# Editing a nanobody against a Fagales pectinesterase inhibitor domain-containing protein

The target is a pectinesterase inhibitor domain-containing protein from Fagales: MKFAAFLIVLVLLQQYSLKEVGADLISDTCGKTDRSYLCAKYLRMDPRGASARDAKGLTRVSYEFVLDSATGTLSRVKNLITGSNDPALKKYLNMCSNFYATIVSDKVPNALKNLDSNSYVTAASLMSDAMFEAQMCERSFSIGPDVRRSPLTDKNTMVINLSDIAMHLTTSLP

The starting binder is a nanobody, numbered sequentially rather than by an antibody scheme: QVQLVETGGGLVQPGGSLRLSCTASGFTLIYSVLTWYRQAPGKQRELVAVIAFASGRTNYTDSVRGRFTISRDNTKNMVYLQMNSLKPEDTAVYYCNVFTHKSWGQGTQVTVSS

Here is the predicted structure of the unmutated complex.
């Protein structure tokens, strides 16, 4: 009798443990992506994430975070160009400046416009293009024979990861 | 679980053509940015071509621009690299990868030799 009651309690405890998932908007929304840990980590870093009211609002925060991160990266690229005496490195940094200008002035602004008008396929495609531009910046430093170590790897990785998260959040919207 | 498999390599004469394929399994390419790389013996792996799968946007390293074309097939979860006007310096093992995936496949050997 006591052994059977113990097994019933263990099964009920396992069932209750499974039901505790999904306690807040960030966790619930990110849980619908296959990026759930990284999605939640990044959205919790942005104060606007706490102010979002629904999944679409949280998705919009992810776009704004990409824009801010890309804007900061563009500023860093411009500063590195000014400070460099290395012609090959300057060439590659100028390529990055063009790629990031495209993110900041075209891809993310148009993605936000499409998100706001519920054009989710187009919005996700534009965030994929933002990821493309950041990846091109990172690869610029080894495109020719005068290879250089990228000074932007951490910043490019951030923009790539944020753009990827933004795409997956967009495709999860009803 | 996630794999990218390269096929289509072979031996061709200078000026010849080959079509490489990259097939994804365990995930869909719909929003991926996929890159073809190559590595010649004793050299570092270098970028060849890149495609944003959703939009179809492409870019190429300078040494292949105008000769190679990257394309996608949305229905087959595949990416292609059409290589025309092949030169001996195109000899390498060719790989496909997506940026967020850290492991490399076996690649496919391309040899351009008379």
């Amino acid at each position: 009798m006591k052994f059977a009651a113990f097994l019933i309690v263990l099964v009920l405890l396992q069932q209750y443990s499974l039901k505790e998932v999904g306690a807040d908007l960030i966790s619930d929304t990110c849980g619908k992506t296959d990026r759930s840990y990284l999605c939640a980590k990044y959205l919790r870093m942005d104060p606007r994430g706490a102010s979002a009211r629904d999944a679409k609002g949280l998705t919009r925060v992810s776009y704004e975070f990409v824009l801010d991160s890309a804007t900061g990266t563009l500023s860093r690229v411009k500063n590195l160009i000014t400070g460099s005496n290395d012609p090959a490195l300057k060439k590659y940094l100028n390529m990055c400046s063009n790629f990031y200008a495209t993110i900041v002035s075209d891809k993310v602004p148009n993605a936000l416009k499409n998100l706001d008008s519920n054009s989710y396929v187009t919005a996700a495609s534009l965030m994929s293009d933002a990821m493309f531009e950041a990846q091109m910046c990172e690869r610029s430093f080894s495109i020719g024979p005068d290879v250089r170590r990228s000074p932007l790897t951490d910043k490019n990785t951030m923009v790539i990861n944020l753009s990827d998260i933004a795409m997956h959040l967009t495709t999860s919207l009803p | 679980q996630v794999q990218l498999v390269e096929t289509g390599g072979g031996l061709v004469q200078p000026g010849g053509s080959l079509r490489l394929s990259c097939t994804a399994s365990g995930f869909t390419l719909i929003y991926s940015v996929l890159t073809w790389y190559r590595q010649a013996p004793g050299k570092q792996r270098e970028l060849v071509a890149v495609i944003a799968f959703a939009s179809g946007r492409t870019n190429y390293t300078d040494s292949v621009r105008g000769r190679f074309t990257i394309s996608r097939d949305n229905t087959k979860n595949m990416v292609y690299l059409q290589m025309n006007s092949l030169k001996p310096e195109d000899t390498a093992v060719y790989y496909c990868n997506v940026f967020t995936h850290k492991s490399w496949g076996q690649g496919t050997q391309v040899t351009v030799s008379s």

All structures and the effect of every edit are inferred from computer predictions, not measured.

## A52I

What happens when Ala52 in the binder's CDR2 becomes isoleucine?

Computed binding goes down sharply, and the starting design remains the incumbent. Ala52 rests against the target's Phe132, whereas the candidate cannot be placed reliably on the target. The space beside that ring probably fits a methyl group but not a larger, branched side chain.

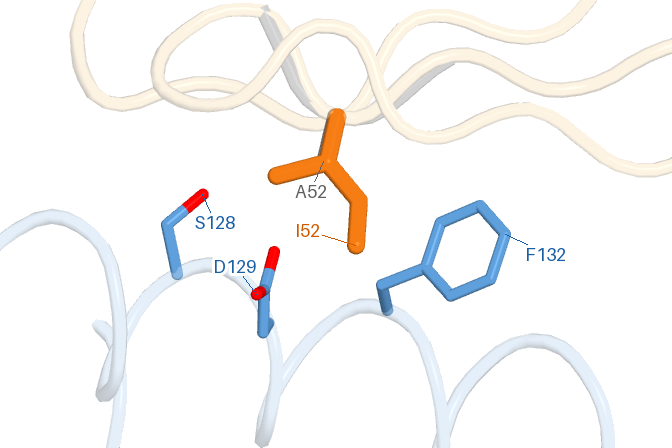
A52I is overlaid on the earlier pose, with the old side chain gray, the new one orange and target Ser128, Asp129 and Phe132 blue. Throughout, dashed lines are the polar contacts of just the one model drawn; the description keeps to bonds found in a majority of the models.

## I51F

How does phenylalanine fare in place of the neighboring Ile51?

This candidate is predicted to bind far worse and is dropped. Ile51 only grazes the target's Phe132, so its contacts do not explain why no dependable pose emerges. This position usually faces the nanobody's core, where a ring might distort CDR2.

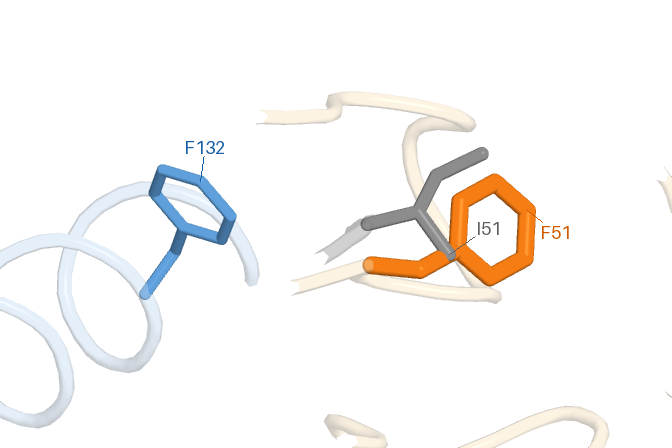
I51F is shown with target Phe132.

## R57Y

What does tyrosine do in place of Arg57 in CDR2?

It sends computed binding steeply down, so arginine stays. Arg57 lies against the target's Phe132 and forms a salt bridge with Glu133, despite the like charge of Lys107 nearby. Tyrosine would remove that repulsion but cannot supply the salt bridge, which may be why the candidate's pose is uncertain.

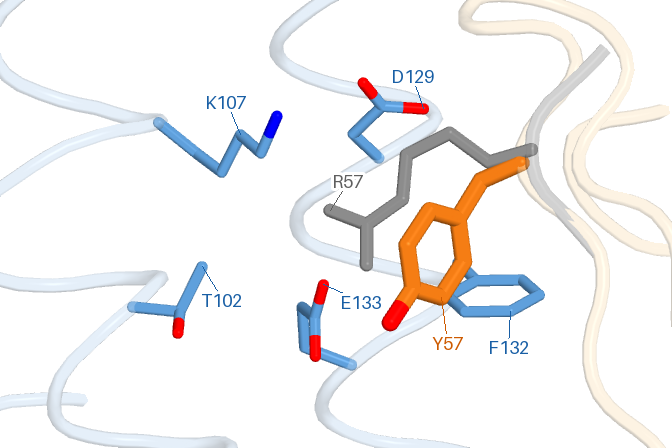
R57Y is overlaid on the earlier pose near target Lys107, Phe132 and Glu133.

## R57A

And if the binder's Arg57 becomes alanine?

The candidate is predicted to bind much worse, with no trustworthy pose, and is set aside. Alanine has neither the charge to pair with the target's Glu133 nor the length to cover Phe132. Since a large and a small neutral residue both do poorly, arginine's combination of charge and reach seems to matter.

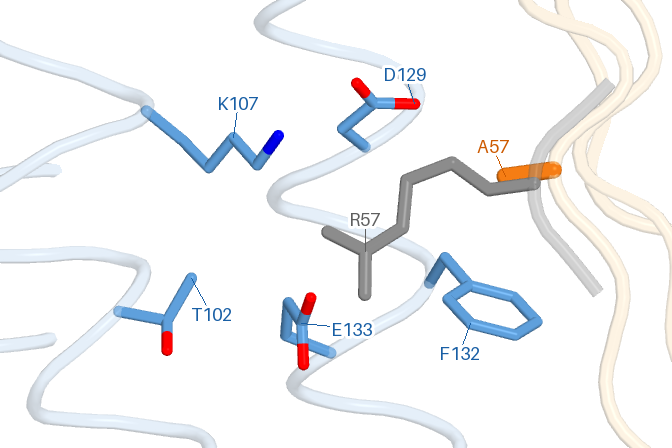
R57A appears beside target Lys107, Phe132 and Glu133.

## Y31V

What follows from replacing Tyr31 in CDR1 with valine?

Computed binding goes a long way down, and the incumbent stands. Tyr31 covers a largely nonpolar patch formed by the target's Ala124, Met167 and Thr171. The candidate has no reliable placement, plausibly because short, branched valine cannot span this surface.

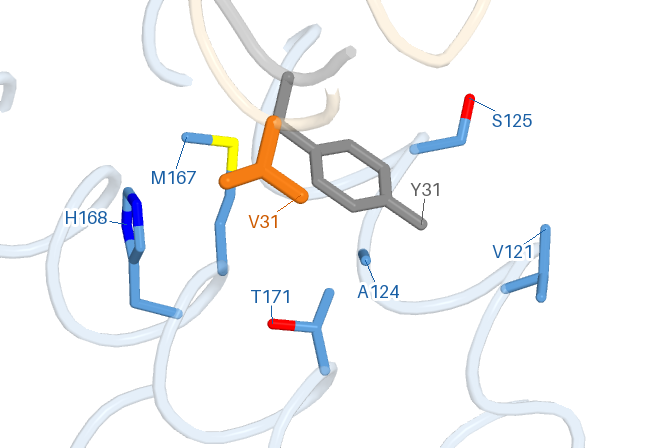
Y31V is shown with target Ala124, Met167 and Thr171.

## V33S

How does the binder respond to serine in place of Val33 in CDR1?

It is predicted to bind far worse, so valine is retained. Val33 nestles among the target's Met131, Phe132 and Gln135. The new pose is too uncertain to read, but a small polar side chain is probably a poor partner for methionine and phenylalanine.

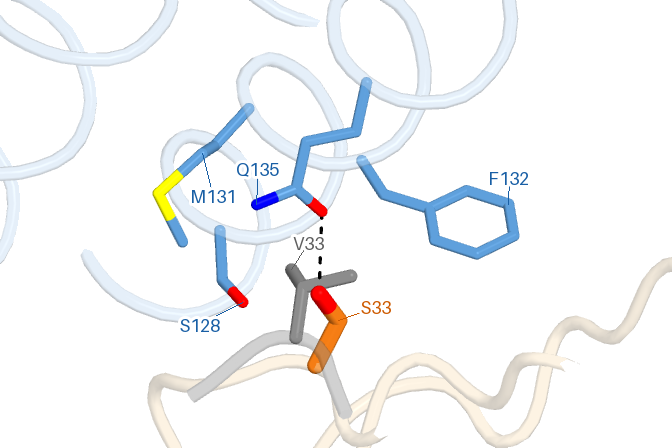
V33S sits near target Met131, Phe132 and Gln135.

## K102G

What is the effect of turning Lys102 in CDR3 into glycine?

Computed binding goes up, and this candidate becomes the incumbent. Neither residue makes a consistent contact with the target, so contacts do not explain the gain. Glycine may allow a more favorable loop shape, or removing the charge may help indirectly.

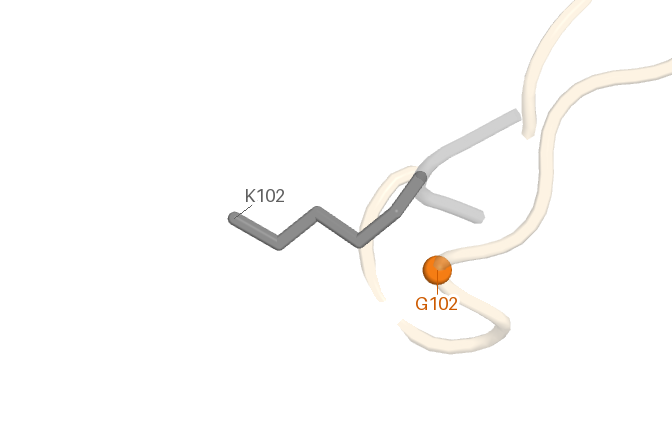
K102G is shown with no target residue close enough to draw.

## T100Y

With Gly102 in place, what comes of changing Thr100 in CDR3 to tyrosine?

The candidate is predicted to bind worse and is not kept. Thr100 hydrogen-bonds to the target's Arg35 and rests against Asp164. Tyrosine gives up both contacts and merely brushes the target's Asn161, suggesting that the ring is too large for this polar site.

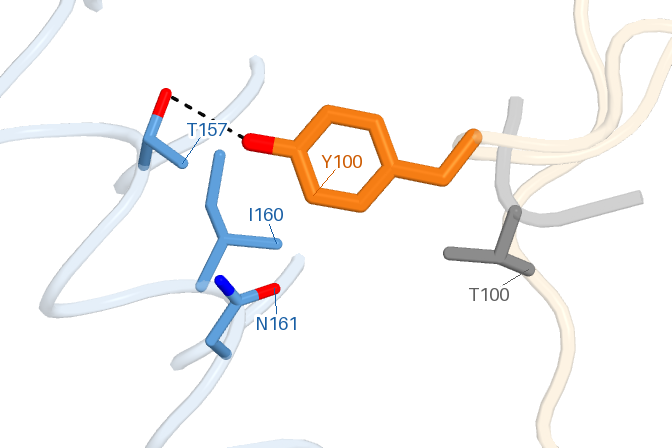
T100Y is shown near target Thr157, Ile160 and Asn161, with the old binder overlaid on the new pose.

## F99L

How does leucine compare with Phe99 in CDR3?

With leucine the nanobody is predicted to bind better, and F99L joins K102G in the incumbent. Phe99 touches the target's Ile160, while Leu99 meets both Ile160 and Gln135. The binder's Thr100 also gains a hydrogen bond to target Asp164, although binder Val33 loses contact with Gln135 and binder Tyr37 loses its hydrogen bond to target Arg139. A smaller, more flexible hydrophobic side chain may let CDR3 settle more comfortably against the helices.

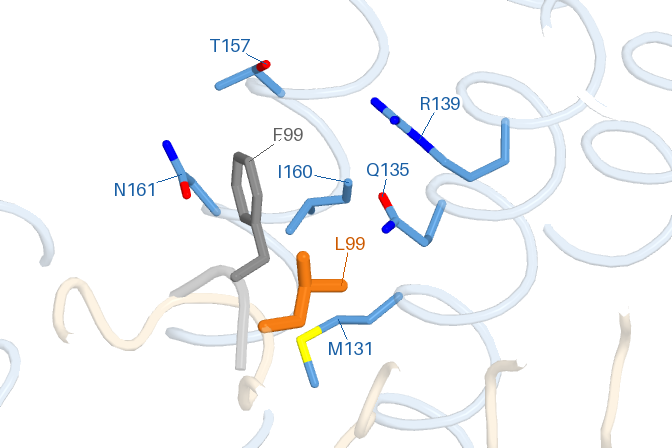
F99L appears among target Met131, Gln135 and Ile160.

## S32R

What changes when Ser32 in CDR1 becomes arginine?

Computed binding goes up, and S32R is carried forward with K102G and F99L. Serine scarcely reaches the target's Ser128, whereas arginine forms a salt bridge with target Asp34 and a hydrogen bond to His168. Elsewhere, binder Arg57 comes to rest on target Asp129 and binder Leu99 on target Met131. Together these gains appear to outweigh the loss of the hydrogen bond between binder Thr100 and target Arg35.

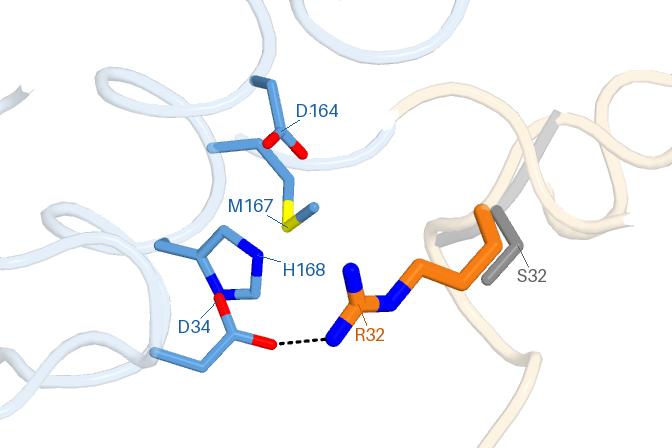
S32R is shown with target Asp34, Asp164, Met167 and His168.

## L99R

What does arginine do in place of the binder's Leu99?

This candidate is predicted to bind far worse, so leucine stays. Leu99 fits against the target's Met131, Gln135 and Ile160, and arginine trades all of that for a hydrogen bond to Thr157. Binder Val33 regains Gln135, but Arg57 leaves target Asp129 and Thr100 loses its hydrogen bond to target Asp164. A charge seems ill suited to this mostly nonpolar site.

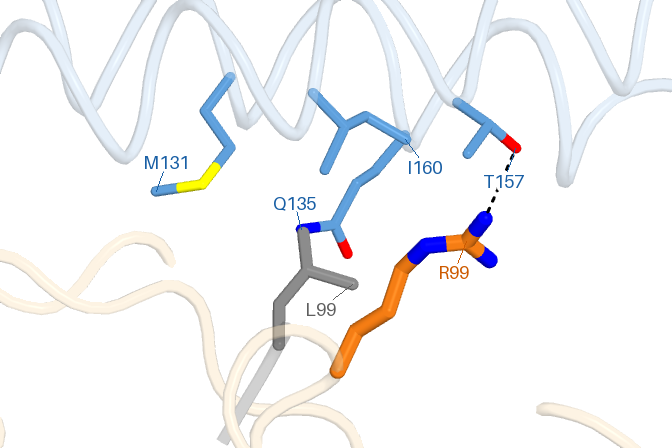
L99R lies near target Met131, Gln135, Thr157 and Ile160.

## V33Y

How does tyrosine fare in place of the binder's Val33?

Computed binding goes down heavily, and the edit is discarded. In the incumbent, Val33 sits against the target's Met131 and Phe132; with tyrosine, no convincing pose is found. Crowding is the likely cause, and together with V33S this points to a site for a compact hydrophobic residue.

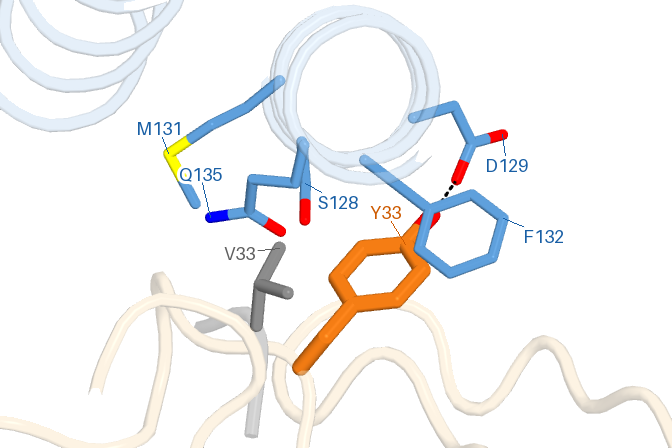
V33Y is shown with target Met131, Phe132 and Gln135.

## Y31F

What happens if the binder's Tyr31 becomes phenylalanine?

Computed binding is essentially unchanged, and the incumbent keeps tyrosine. Both rings lie across the target's Val121, Ala124, Ser125, Met167 and Thr171, and both residues hydrogen-bond to Ser128 through their backbone. The ring appears to do the work, with little help from the hydroxyl.

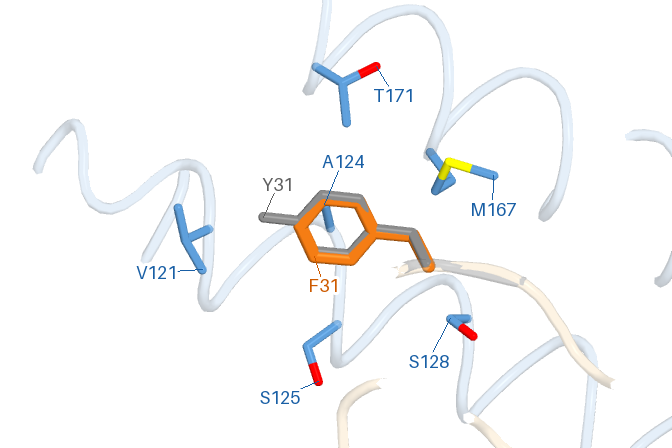
Y31F appears among target Val121, Ala124, Ser125, Ser128, Met167 and Thr171.

## S55N

What results from exchanging Ser55 in CDR2 for asparagine?

The nanobody is predicted to bind much worse, so serine remains. Ser55 hydrogen-bonds to the target's Asp129. Asparagine can also donate hydrogen bonds, yet the candidate lacks a reliable pose, perhaps because the longer amide cannot fit where the hydroxyl does.

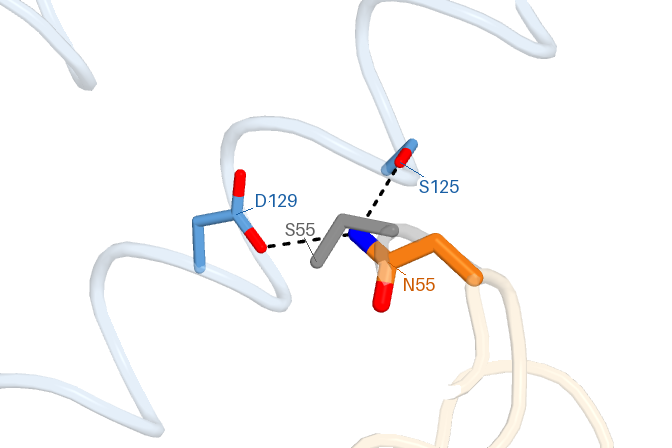
S55N is shown beside target Ser125 and Asp129.

## R32G

How does glycine compare with the binder's Arg32?

Computed binding goes down, and the incumbent holds. The salt bridge to target Asp34 and the hydrogen bond to His168 vanish, leaving only a faint touch on Ser128. Binder Thr100 recovers its bond to target Arg35, while binder Arg57 loses contact with target Asp129. This near reversal of S32R supports the value of arginine's long, charged side chain.

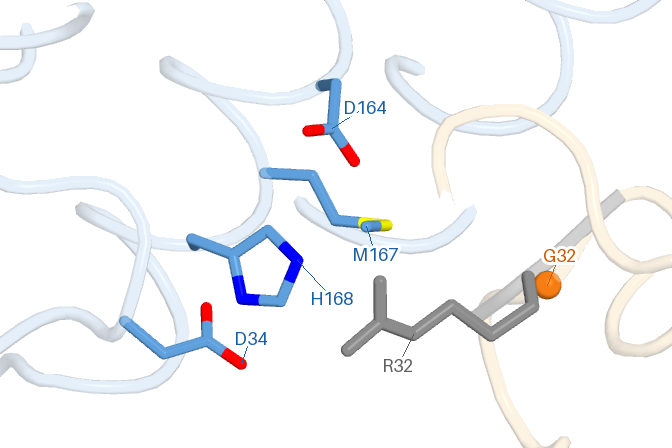
R32G appears with target Asp34, Asp164, Met167 and His168.

## Y31L

What does leucine do in place of the binder's Tyr31?

The candidate is predicted to bind worse and is passed over. Leucine keeps the target's Ala124, Ser125 and Met167, along with the backbone hydrogen bond to Ser128, but no longer reaches Val121 or Thr171. Binder Arg57 also slips off target Asp129. Leucine seems to have suitable chemistry but too little breadth for the patch.

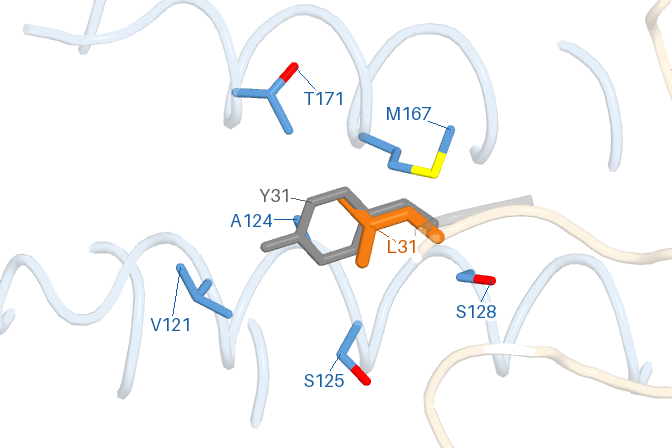
Y31L is shown near target Val121, Ala124, Ser125, Met167 and Thr171.

## Y31I

And isoleucine at the same binder position?

Computed binding goes down sharply, leaving tyrosine in place. The candidate cannot be positioned with confidence, so it is unclear whether any of the ring's contacts survive. Like valine, isoleucine branches next to the backbone, and both fare worse than leucine, which suggests that shape matters here as well as size.

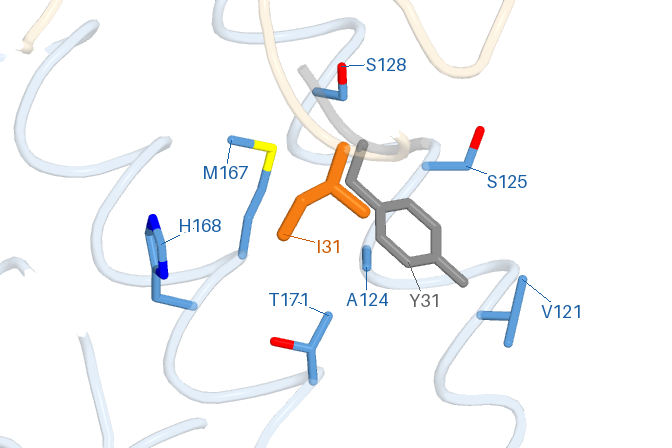
Y31I appears near target Val121, Ala124, Met167 and Thr171.

## A54S

What is the effect of changing Ala54 in CDR2 to serine?

The candidate is predicted to bind about as well as the incumbent, which keeps alanine. Both residues touch the target's Ser125, and serine adds a hydrogen bond to it. That bond may simply replace one with water, for little net gain.

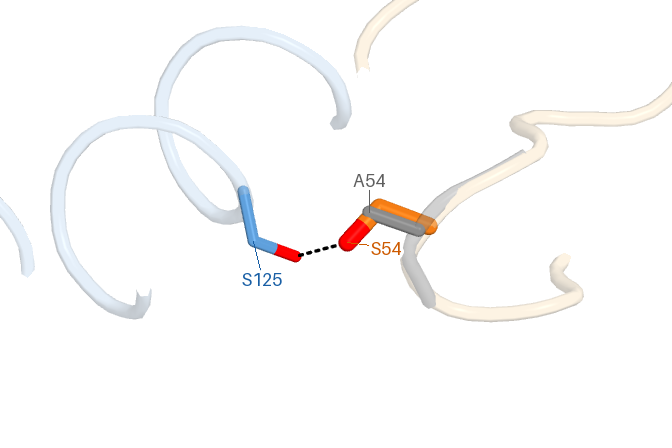
A54S is shown with target Ser125.

## S32R+F99L+K102G

The best design overall carries S32R+F99L+K102G and is predicted to bind far better than the start, with a confidently modelled interface.

Its sequence is: QVQLVETGGGLVQPGGSLRLSCTASGFTLIYRVLTWYRQAPGKQRELVAVIAFASGRTNYTDSVRGRFTISRDNTKNMVYLQMNSLKPEDTAVYYCNVLTHGSWGQGTQVTVSS

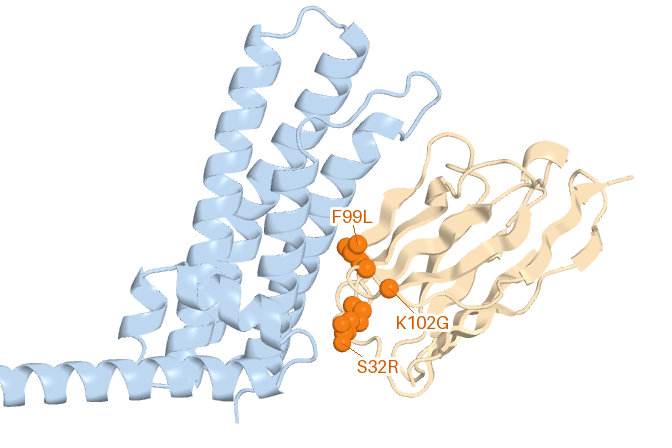
The final complex shows the target in pale blue and the binder in pale orange, with the side chains changed by S32R+F99L+K102G as orange spheres.

## What this target wants from a binder

The predictions favor hydrophobic side chains closely matched to the target's helices. Binder position 31 does best with an aromatic ring over target Ala124, Met167 and Thr171. Compact Val33 and Ala52 suit the space around target Phe132, and binder Leu99 suits the patch formed by Met131, Gln135 and Ile160.

Around this core, they favor polar partners of matching reach: binder Arg32 for target Asp34 and His168, Arg57 for target Glu133, Ser55 for target Asp129 and Thr100 for target Asp164. Glycine is preferred to lysine at binder position 102, for reasons the contacts do not reveal, and position 54 accepts alanine or serine.

The predictions argue against added bulk at binder positions 33, 51, 52, 55 and 100, serine at 33, arginine at 99, and giving up the arginine at 32 or 57. At position 31 they disfavor aliphatic residues, especially those that branch next to the backbone.